Mutations in an antibody Fv directed at a bacterial HIT domain-containing protein

An asparagine, set between an isoleucine and a proline in a target loop, offers a polar side chain in a largely hydrophobic site on this bacterial HIT domain-containing protein. The binder is an antibody Fv, numbered sequentially along each chain. All structures and effects on binding described here come from prediction, not from laboratory measurement.

Target: MDCIFCKIAKKEILKEFIYKDQEMMVFPDINPIAPVHLLIMPKKHIVDFLDLEDNLLFGKLKTVIQKLIKNQKLEDRGYKIIVNGGGAQIINHLHFHLIGPLGKKVSIE

Starting Fv: VH: QVQLEQSGAEVKKPGSSVKVSCKASGPNFLDFIISWVRQAPGQGLEWMGRIVRASLFTNYAQKFQGRVTFTADKSTATSYMELRSLKSEDTAVYYCARSRTTLSANPLKVWGLGTTVTVSS VL: DIVMTQSPLSLPVIPGEPASISCRSSQSSKDLYLSLFRDWYLQKPGQSPQLLIYLNSNRFSGVPDRFSGSGSGTDFTLTISRVEAEDVGVYYCLQLFEKARLTFGGGTKLEIK

Structure prediction before any mutation:
């Protein structure tokens, strides 16, 4: 697979990581839409969210995202966690977006 | 249909500032990203930066960092570009252009008609 | 400093013949996913720019299929298979770089011979 994210995982493309371990990597989106816009993904090539069959890996992804929310001080400032699938994604390597702060969207207006 | 309405032409003296408005009406306008692009007479397009409507997050081109400020009110469809310490080389047509925060591509799909700013003594 | 070099600067073409416009990024090819975030715009005389191609090769709604975009690495190209009179104007490439930075090429003026 000539996947750009796989090349980053193999260090064929250099990236500065916000977080990495043996299974996961996290780095900023090149086109951020908020002060924090991080891409969180497994190093293993998984094409779509529907192809994520490893429940332990998904649990680790959830835990890493929760740590990032705290590390980036987003707890009470509004954030979104988004995954694109089914062809809505530009890159066919499973990745989640963490975006914030967005402010609280309580309808007052 | 999304429409972009820009404020009218301005004539300014060197050292002053200009504030150009861009009204980007349409459904879910908070999903818009507003870019500002200028074009000096006889010259090419020059990206100045952008503002994300929902987050008010801004990014400025290095050339304009410190001289330009983009603002918007979350309650209205209007965004503003203020360029300070004007020089004659800032004479240009200033465009606003709109994209969306779809997390796919953010091309500049819709453009305003431009606002001519003339800086002369 | 990231520079977008667009060529040619002027492109006279006979109607019905093909045309090709190139852009080159000074950025090294080590950041290959930047090659996906390339647009082409046309500014017809007296008008605002309009989107032609986005994401390197996708035609925007209403753009004729005679326009195509391609390229990889630092180089990318807009091709017009058969130029028509309404295609006159100045063409600009646009490249996305880190931290949401956009850079236009210098422009190519397409003219009918």
């Amino acid at each position: 697979m000539d996947c750009i994210f796989c090349k980053i995982a193999k260090k064929e493309i250099l990236k500065e990581f916000i977080y990495k371990d043996q299974e996961m990597m996290v780095f900023p989106d090149i086109n951020p839409i908020a002060p924090v816009h991080l891409l969180i993904m497994p190093k293993k090539h998984i094409v779509d969210f529907l192809d994520l069959e490893d429940n332990l890996l998904f649990g680790k992804l959830k835990t890493v995202i929760q740590k990032l929310i705290k590390n980036q001080k987003l707890e009470d400032r509004g954030y979104k966690i988004i995954v694109n699938g089914g062809g809505a994604q530009i890159i066919n390597h499973l990745h989640f977006h963490l975006i914030g702060p967005l402010g609280k969207k309580v309808s007052i207006e | 249909q999304v429409q972009l309405e820009q404020s009218g032409a301005e004539v300014k003296k060197p050292g002053s500032s200009v504030k150009v408005s861009c009204k980007a009406s349409g459904p879910n306008f908070l999903d818009f990203i507003i870019s500002w692009v200028r074009q000096a007479p006889g010259q090419g397009l020059e990206w100045m930066g952008r503002i994300v409507r929902a987050s008010l997050f801004t990014n400025y081109a290095q050339k304009f960092q410190g001289r330009v400020t983009f603002t918007a009110d979350k309650s209205t469809a209007t965004s503003y570009m203020e360029l300070r310490s004007l020089k004659s080389e800032d004479t240009a047509v200033y465009y606003c252009a709109r994209s969306r925060t779809t997390l796919s591509a953010n091309p500049l799909k819709v453009w305003g008609l431009g606002t001519t700013v003339t800086v002369s003594s | 400093d990231i520079v977008m070099t667009q060529s040619p600067l002027s492109l006279p073409v006979i109607p019905g013949e093909p045309a090709s416009i190139s852009c080159r990024s000074s950025q090294s090819s080590k950041d290959l996913y930047l090659s996906l975030f390339r647009d082409w715009y046309l500014q017809k005389p007296g008008q605002s720019p309009q989107l032609l191609i986005y994401l390197n090769s996708n035609r925007f709604s209403g753009v004729p299929d005679r326009f195509s975009g391609s390229g990889s690495g630092t180089d990318f190209t807009l091709t017009i298979s058969r130029v028509e009179a309404e295609d006159v104007g100045v063409y600009y490439c646009l490249q996305l770089f880190e931290k949401a930075r956009l850079t236009f090429g210098g422009g190519t003026k397409l003219e009918i011979k």

The asparagine is target N31, in the loop running from I30 to P35. Binder residues are marked heavy or light. Each design is compared with the template, the best design up to that point, which is initially the starting Fv.

With heavy S104K, in CDR-H3, the binder is predicted to bind the target more tightly. The serine lies against target I90, whereas the lysine reaches A88, and light E98 loses its contact with target I30. No salt bridge appears, so the longer hydrocarbon stem may matter more than the charge. This design becomes the template.

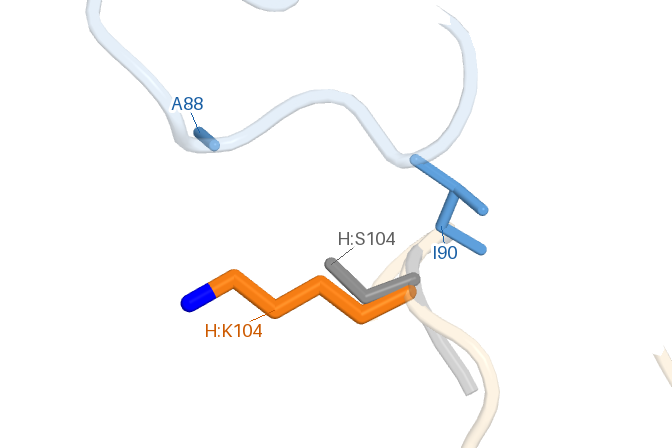
Heavy S104K beside target A88 and I90, with the old side chain gray, the new one orange and target residues blue. The close-ups each come from a single predicted structure, whose polar contacts are dashed; a bond that most other predictions lack is treated as absent in the text.

If the binder takes on light L32P, in CDR-L1, its predicted engagement with the target is preserved. Proline keeps the leucine's contact with target I13. Elsewhere, heavy K104 meets target I90 and heavy N106 hydrogen-bonds to N31, perhaps offsetting the lost salt bridge from light E98 to K15 and backbone bond from light K99 to I30. The template stays.

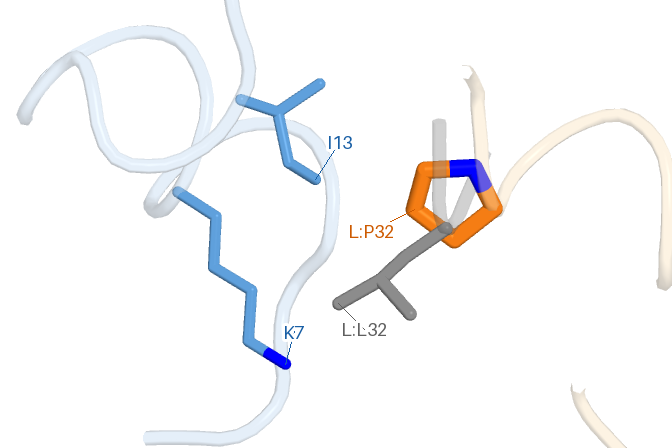
Light L32P near target K7 and I13.

The net prediction for heavy L103K with heavy P107G, both in CDR-H3, is essentially unaffected binding. The leucine rests on strand residues I82, H97 and I99 of the target, while the lysine finds no stable partner. Position 107 makes no lasting contact as either residue. The leucine's contacts appear dispensable, and neither mutation is kept.

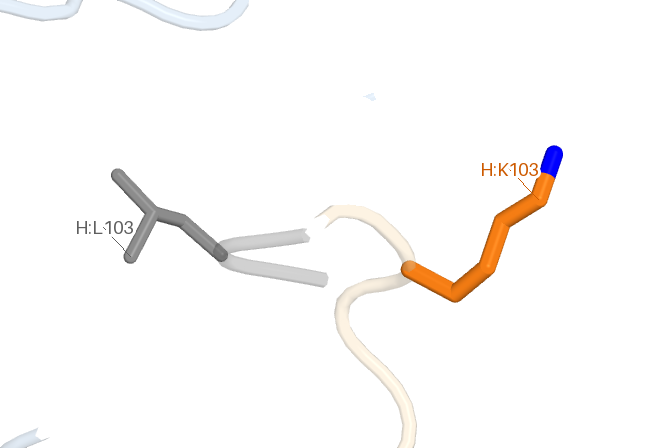
Heavy L103K, with the old binder laid onto the new pose and no target residue close enough to draw.

For the light F37Y variant, in CDR-L1, predicted binding persists about unchanged. Phenylalanine only grazes target I30 and I90, and tyrosine settles more firmly against I30. The added hydroxyl forms no hydrogen bond with the target, and the template is retained.

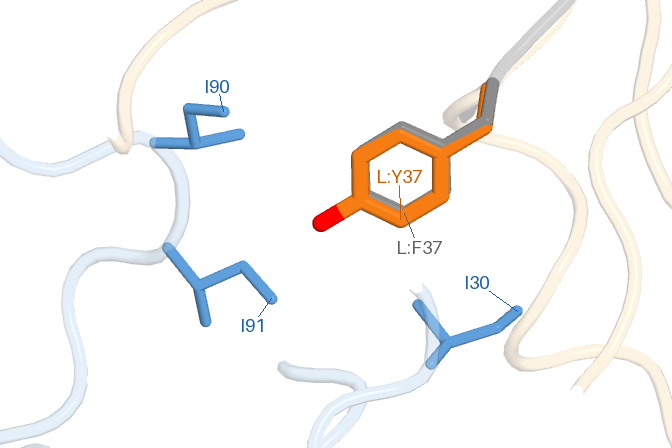
Light F37Y among target I30, I90 and I91.

In comparison to the template, the binder carrying heavy R50K and light F97Y shows a loss of predicted affinity. The CDR-H2 arginine hydrogen-bonds to target N31 and the backbone of P32, but lysine keeps only the N31 bond. In CDR-L3, tyrosine gives up the phenylalanine's faint contact with target I30. Surrounding contacts shift as they do with light L32P. Lysine's shorter, unbranched tip is a plausible cause, though either mutation could contribute.

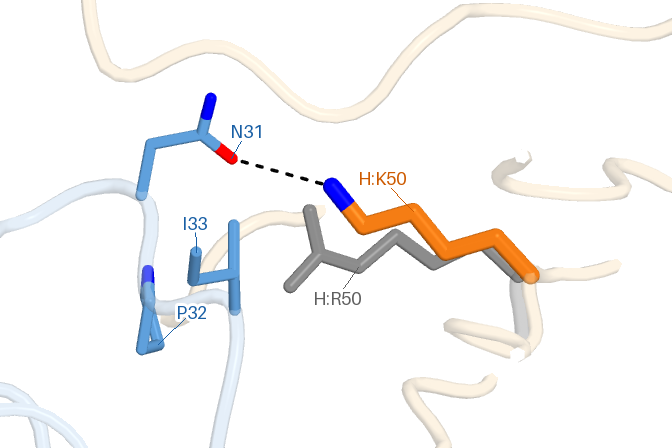
Heavy R50K beside target N31, P32 and I33.

With heavy F57H and light L96Y, the binder is predicted to bind less tightly. The CDR-H2 phenylalanine covers target P32 through P35, whereas the smaller, more polar histidine reaches only A34 and P35. In CDR-L3, tyrosine retains the leucine's contact with target N31 but not I30. Hydrogen bonds from heavy R50 to N31 and light K99 to I30 also disappear. Both mutations uncover nonpolar surface, so both may cost something.

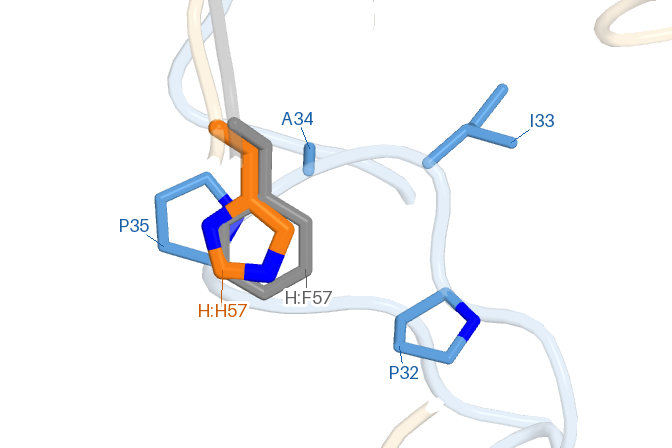
Heavy F57H against target P32, I33, A34 and P35.

If the binder takes on heavy R50Q and light L32F, its engagement is expected to be impaired. Glutamine, shorter and uncharged, merely brushes target N31 and makes none of the arginine's hydrogen bonds. Phenylalanine abandons target I13 and scarcely reaches I4. Light E98 regains target I30, while heavy L103 loses I99. The effects of the two mutations cannot be separated.

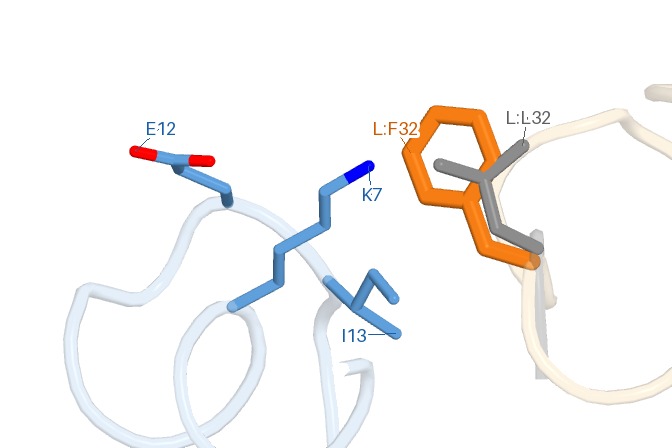
Light L32F near target K7, E12 and I13.

The predicted result of heavy L103G is binding much as before. Removing the side chain erases its contacts with target I82, H97 and I99, while heavy K104 picks up I90. As with lysine at this position, covering that strand surface seems to contribute little. The template stays.

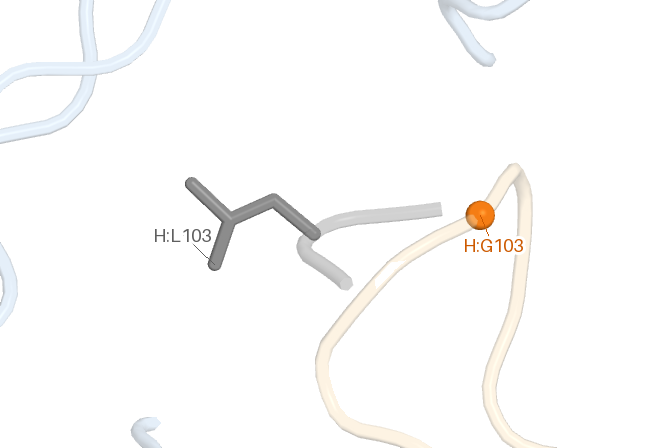
Heavy L103G, with the old binder laid onto the new pose and no target residue within drawing range.

For the variant with light E98W and light A100I, both in CDR-L3, predicted binding deteriorates. Tryptophan trades the glutamate's salt bridge with target K15 for contact with I30. Isoleucine keeps the alanine's contact with target N31 and adds P32, but loses the backbone bond to I30, as does light K99. Heavy K104 and N106 gain target I90 and N31, respectively. The added bulk may keep the two backbones apart.

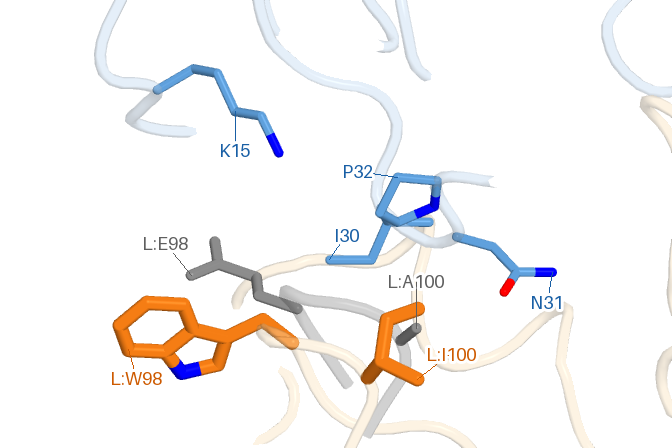
Light E98W and A100I near target K15, I30, N31 and P32.

Relative to the template, the binder carrying heavy R50Y shows a large loss of predicted affinity. The model cannot place this binder reliably, so no new contacts can be described. A rigid ring presumably cannot reproduce arginine's hydrogen bonding to the target loop, in line with the lysine and glutamine designs.

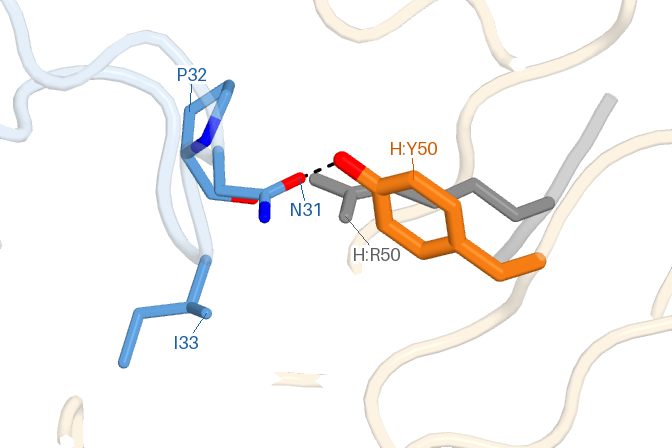
Heavy R50Y in an uncertain pose, with target N31, P32 and I33.

With light L32P and light Y33L, the binder is predicted to bind more tightly. Proline holds target I13, and leucine touches the same hydrophobic cluster as tyrosine: target I4, F5, I30 and I91. The surrounding shifts seen with L32P alone recur, while light D31 gains target I30 and heavy R50 loses its N31 bond. Since L32P alone is neutral, the gain probably comes from Y33L or the pairing, perhaps because a compact aliphatic side chain fits the cluster better. Both mutations enter the template.

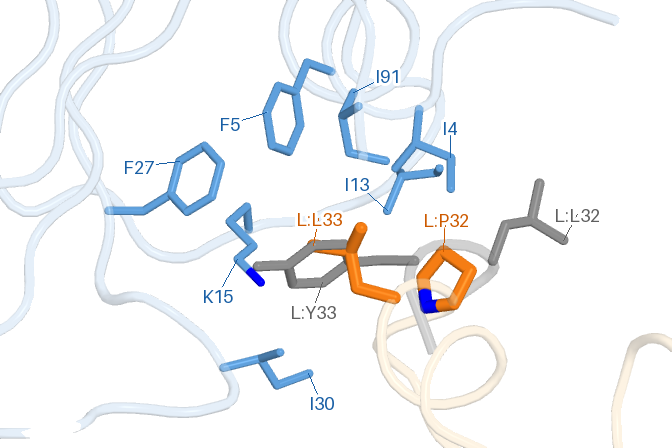
Light L32P and Y33L near target I4, F5, I13, I30 and I91.

If the binder takes on heavy F57Q and light L36I, its predicted engagement is severely impaired. Glutamine touches target A34 and hydrogen-bonds to its backbone, but leaves P32, I33 and P35. Light 36, in CDR-L1, is marginal as either residue, skimming target I4 and I90 and losing a faint touch on I91. Heavy R50 replaces heavy N106 in bonding to target N31. Loss of the ring is the likelier cause.

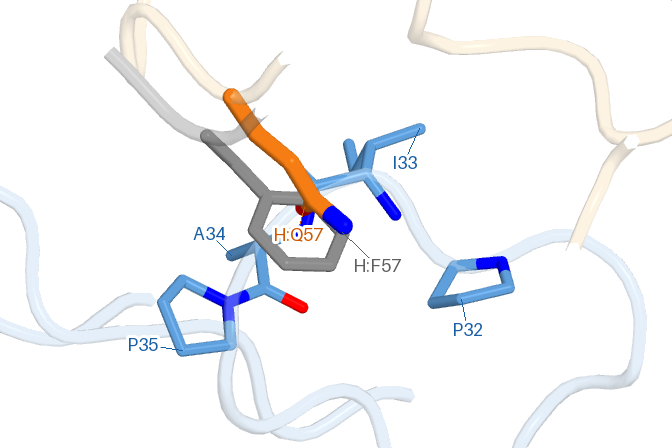
Heavy F57Q beside target P32, I33, A34 and P35.

The overall prediction for heavy A54L with light F37Y is improved binding. In CDR-H2, leucine rests against target L102, which alanine hardly reaches. Tyrosine keeps the phenylalanine's contact with target I90 and adds I30 and N31. F37Y is neutral on an earlier template, but here either extension of the interface could help. Both mutations are carried forward.

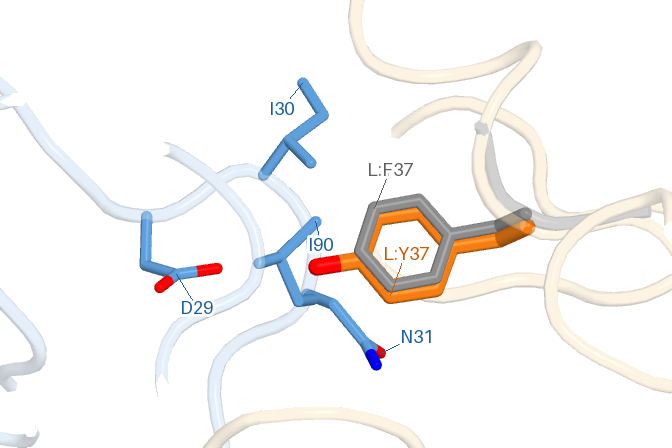
Light F37Y among target D29, I30, N31 and I90.

For the variant with heavy L54Y and heavy F57T, predicted binding deteriorates sharply. Tyrosine maintains the leucine's contact with target L102. The small threonine, however, loses target P32 and only skims I33, A34 and P35. This again suggests a need for a broad ring at heavy 57, although L54Y may share the cost.

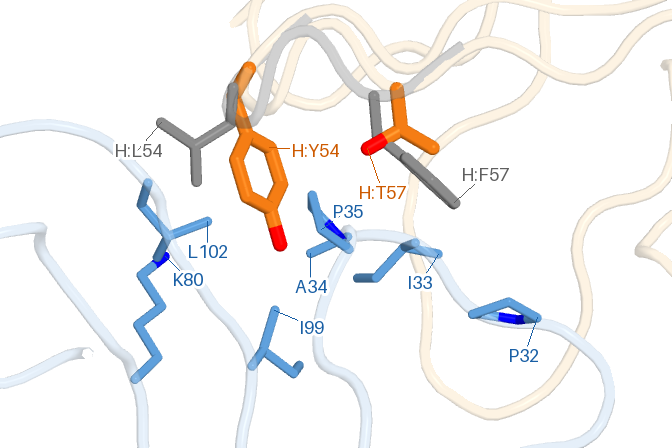
Heavy L54Y and F57T near target P32 through P35 and L102.

Against the template, the binder carrying heavy F57Y and heavy R100D shows no appreciable change in predicted affinity. Tyrosine covers target P32 through P35 just as phenylalanine does. Heavy 100, in CDR-H3, has no stable target contact with either charge. Heavy L54 and framework residue heavy K74 both lose target L102 without evident penalty. The template stays.

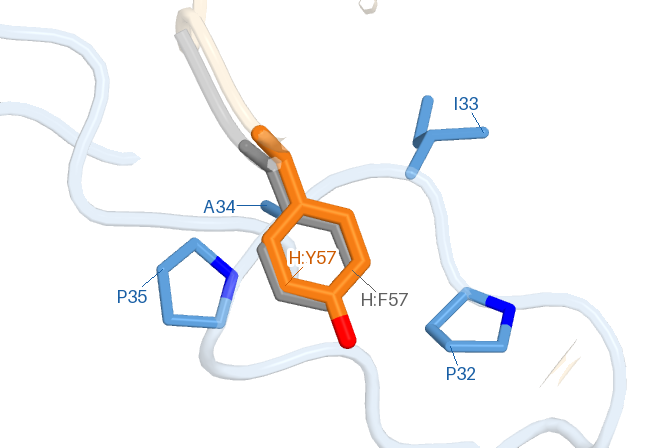
Heavy F57Y against target P32, I33, A34 and P35.

With heavy K109D, in CDR-H3, the binder is predicted to bind about as tightly. Neither residue makes a lasting contact with the target, which probably explains why the charge reversal is tolerated. Heavy K104 gains target A88, but the mutation is not kept.

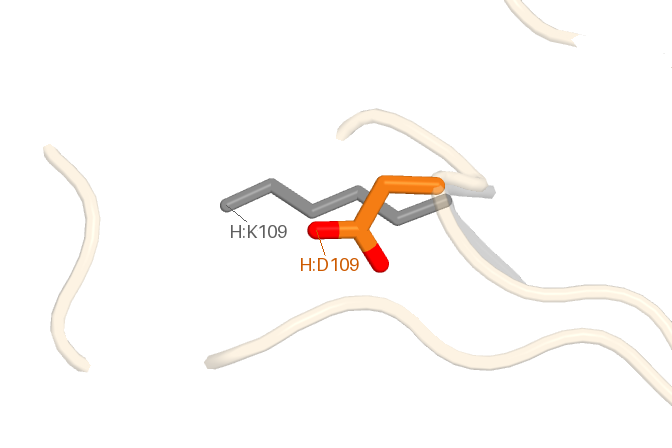
Heavy K109D, with no target residue close enough to draw.

The best design overall carries heavy A54L and S104K with light L32P, Y33L and F37Y. It is predicted to bind far better than the starting Fv, with moderate confidence in the modelled interface.

Final Fv: VH: QVQLEQSGAEVKKPGSSVKVSCKASGPNFLDFIISWVRQAPGQGLEWMGRIVRLSLFTNYAQKFQGRVTFTADKSTATSYMELRSLKSEDTAVYYCARSRTTLKANPLKVWGLGTTVTVSS VL: DIVMTQSPLSLPVIPGEPASISCRSSQSSKDPLLSLYRDWYLQKPGQSPQLLIYLNSNRFSGVPDRFSGSGSGTDFTLTISRVEAEDVGVYYCLQLFEKARLTFGGGTKLEIK

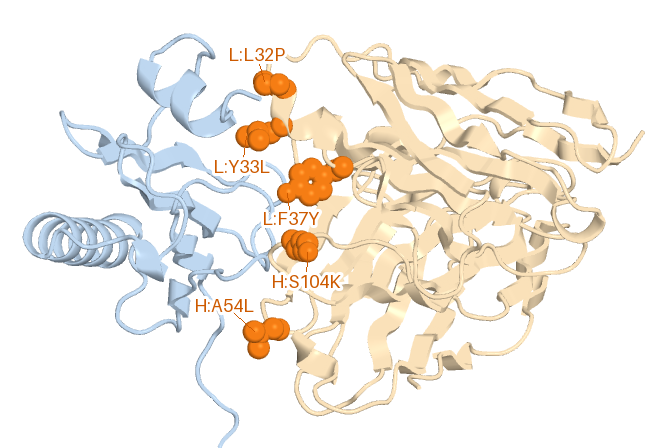
The final complex, with the target pale blue, the binder pale orange and side chains that differ from the start as orange spheres.

The predictions favor a binder that holds the target's I30 to P35 loop with both hydrogen bonds and nonpolar cover. They prefer arginine at heavy 50, bonded to the P32 backbone, and phenylalanine or tyrosine at heavy 57, spread across P32 to P35. Around this core, they favor lysine at heavy 104 near target A88 and I90, and light P32 paired with light L33 against target I13, I4 and F5. Heavy L54 at target L102 is favored together with light Y37 at I30, N31 and I90. Heavy 103 and the charges at heavy 100 and 109 appear to matter little. The changes to avoid are replacing heavy R50, putting smaller polar residues at heavy 57, and probably crowding the target loop with bulkier residues at light 96, 98 and 100.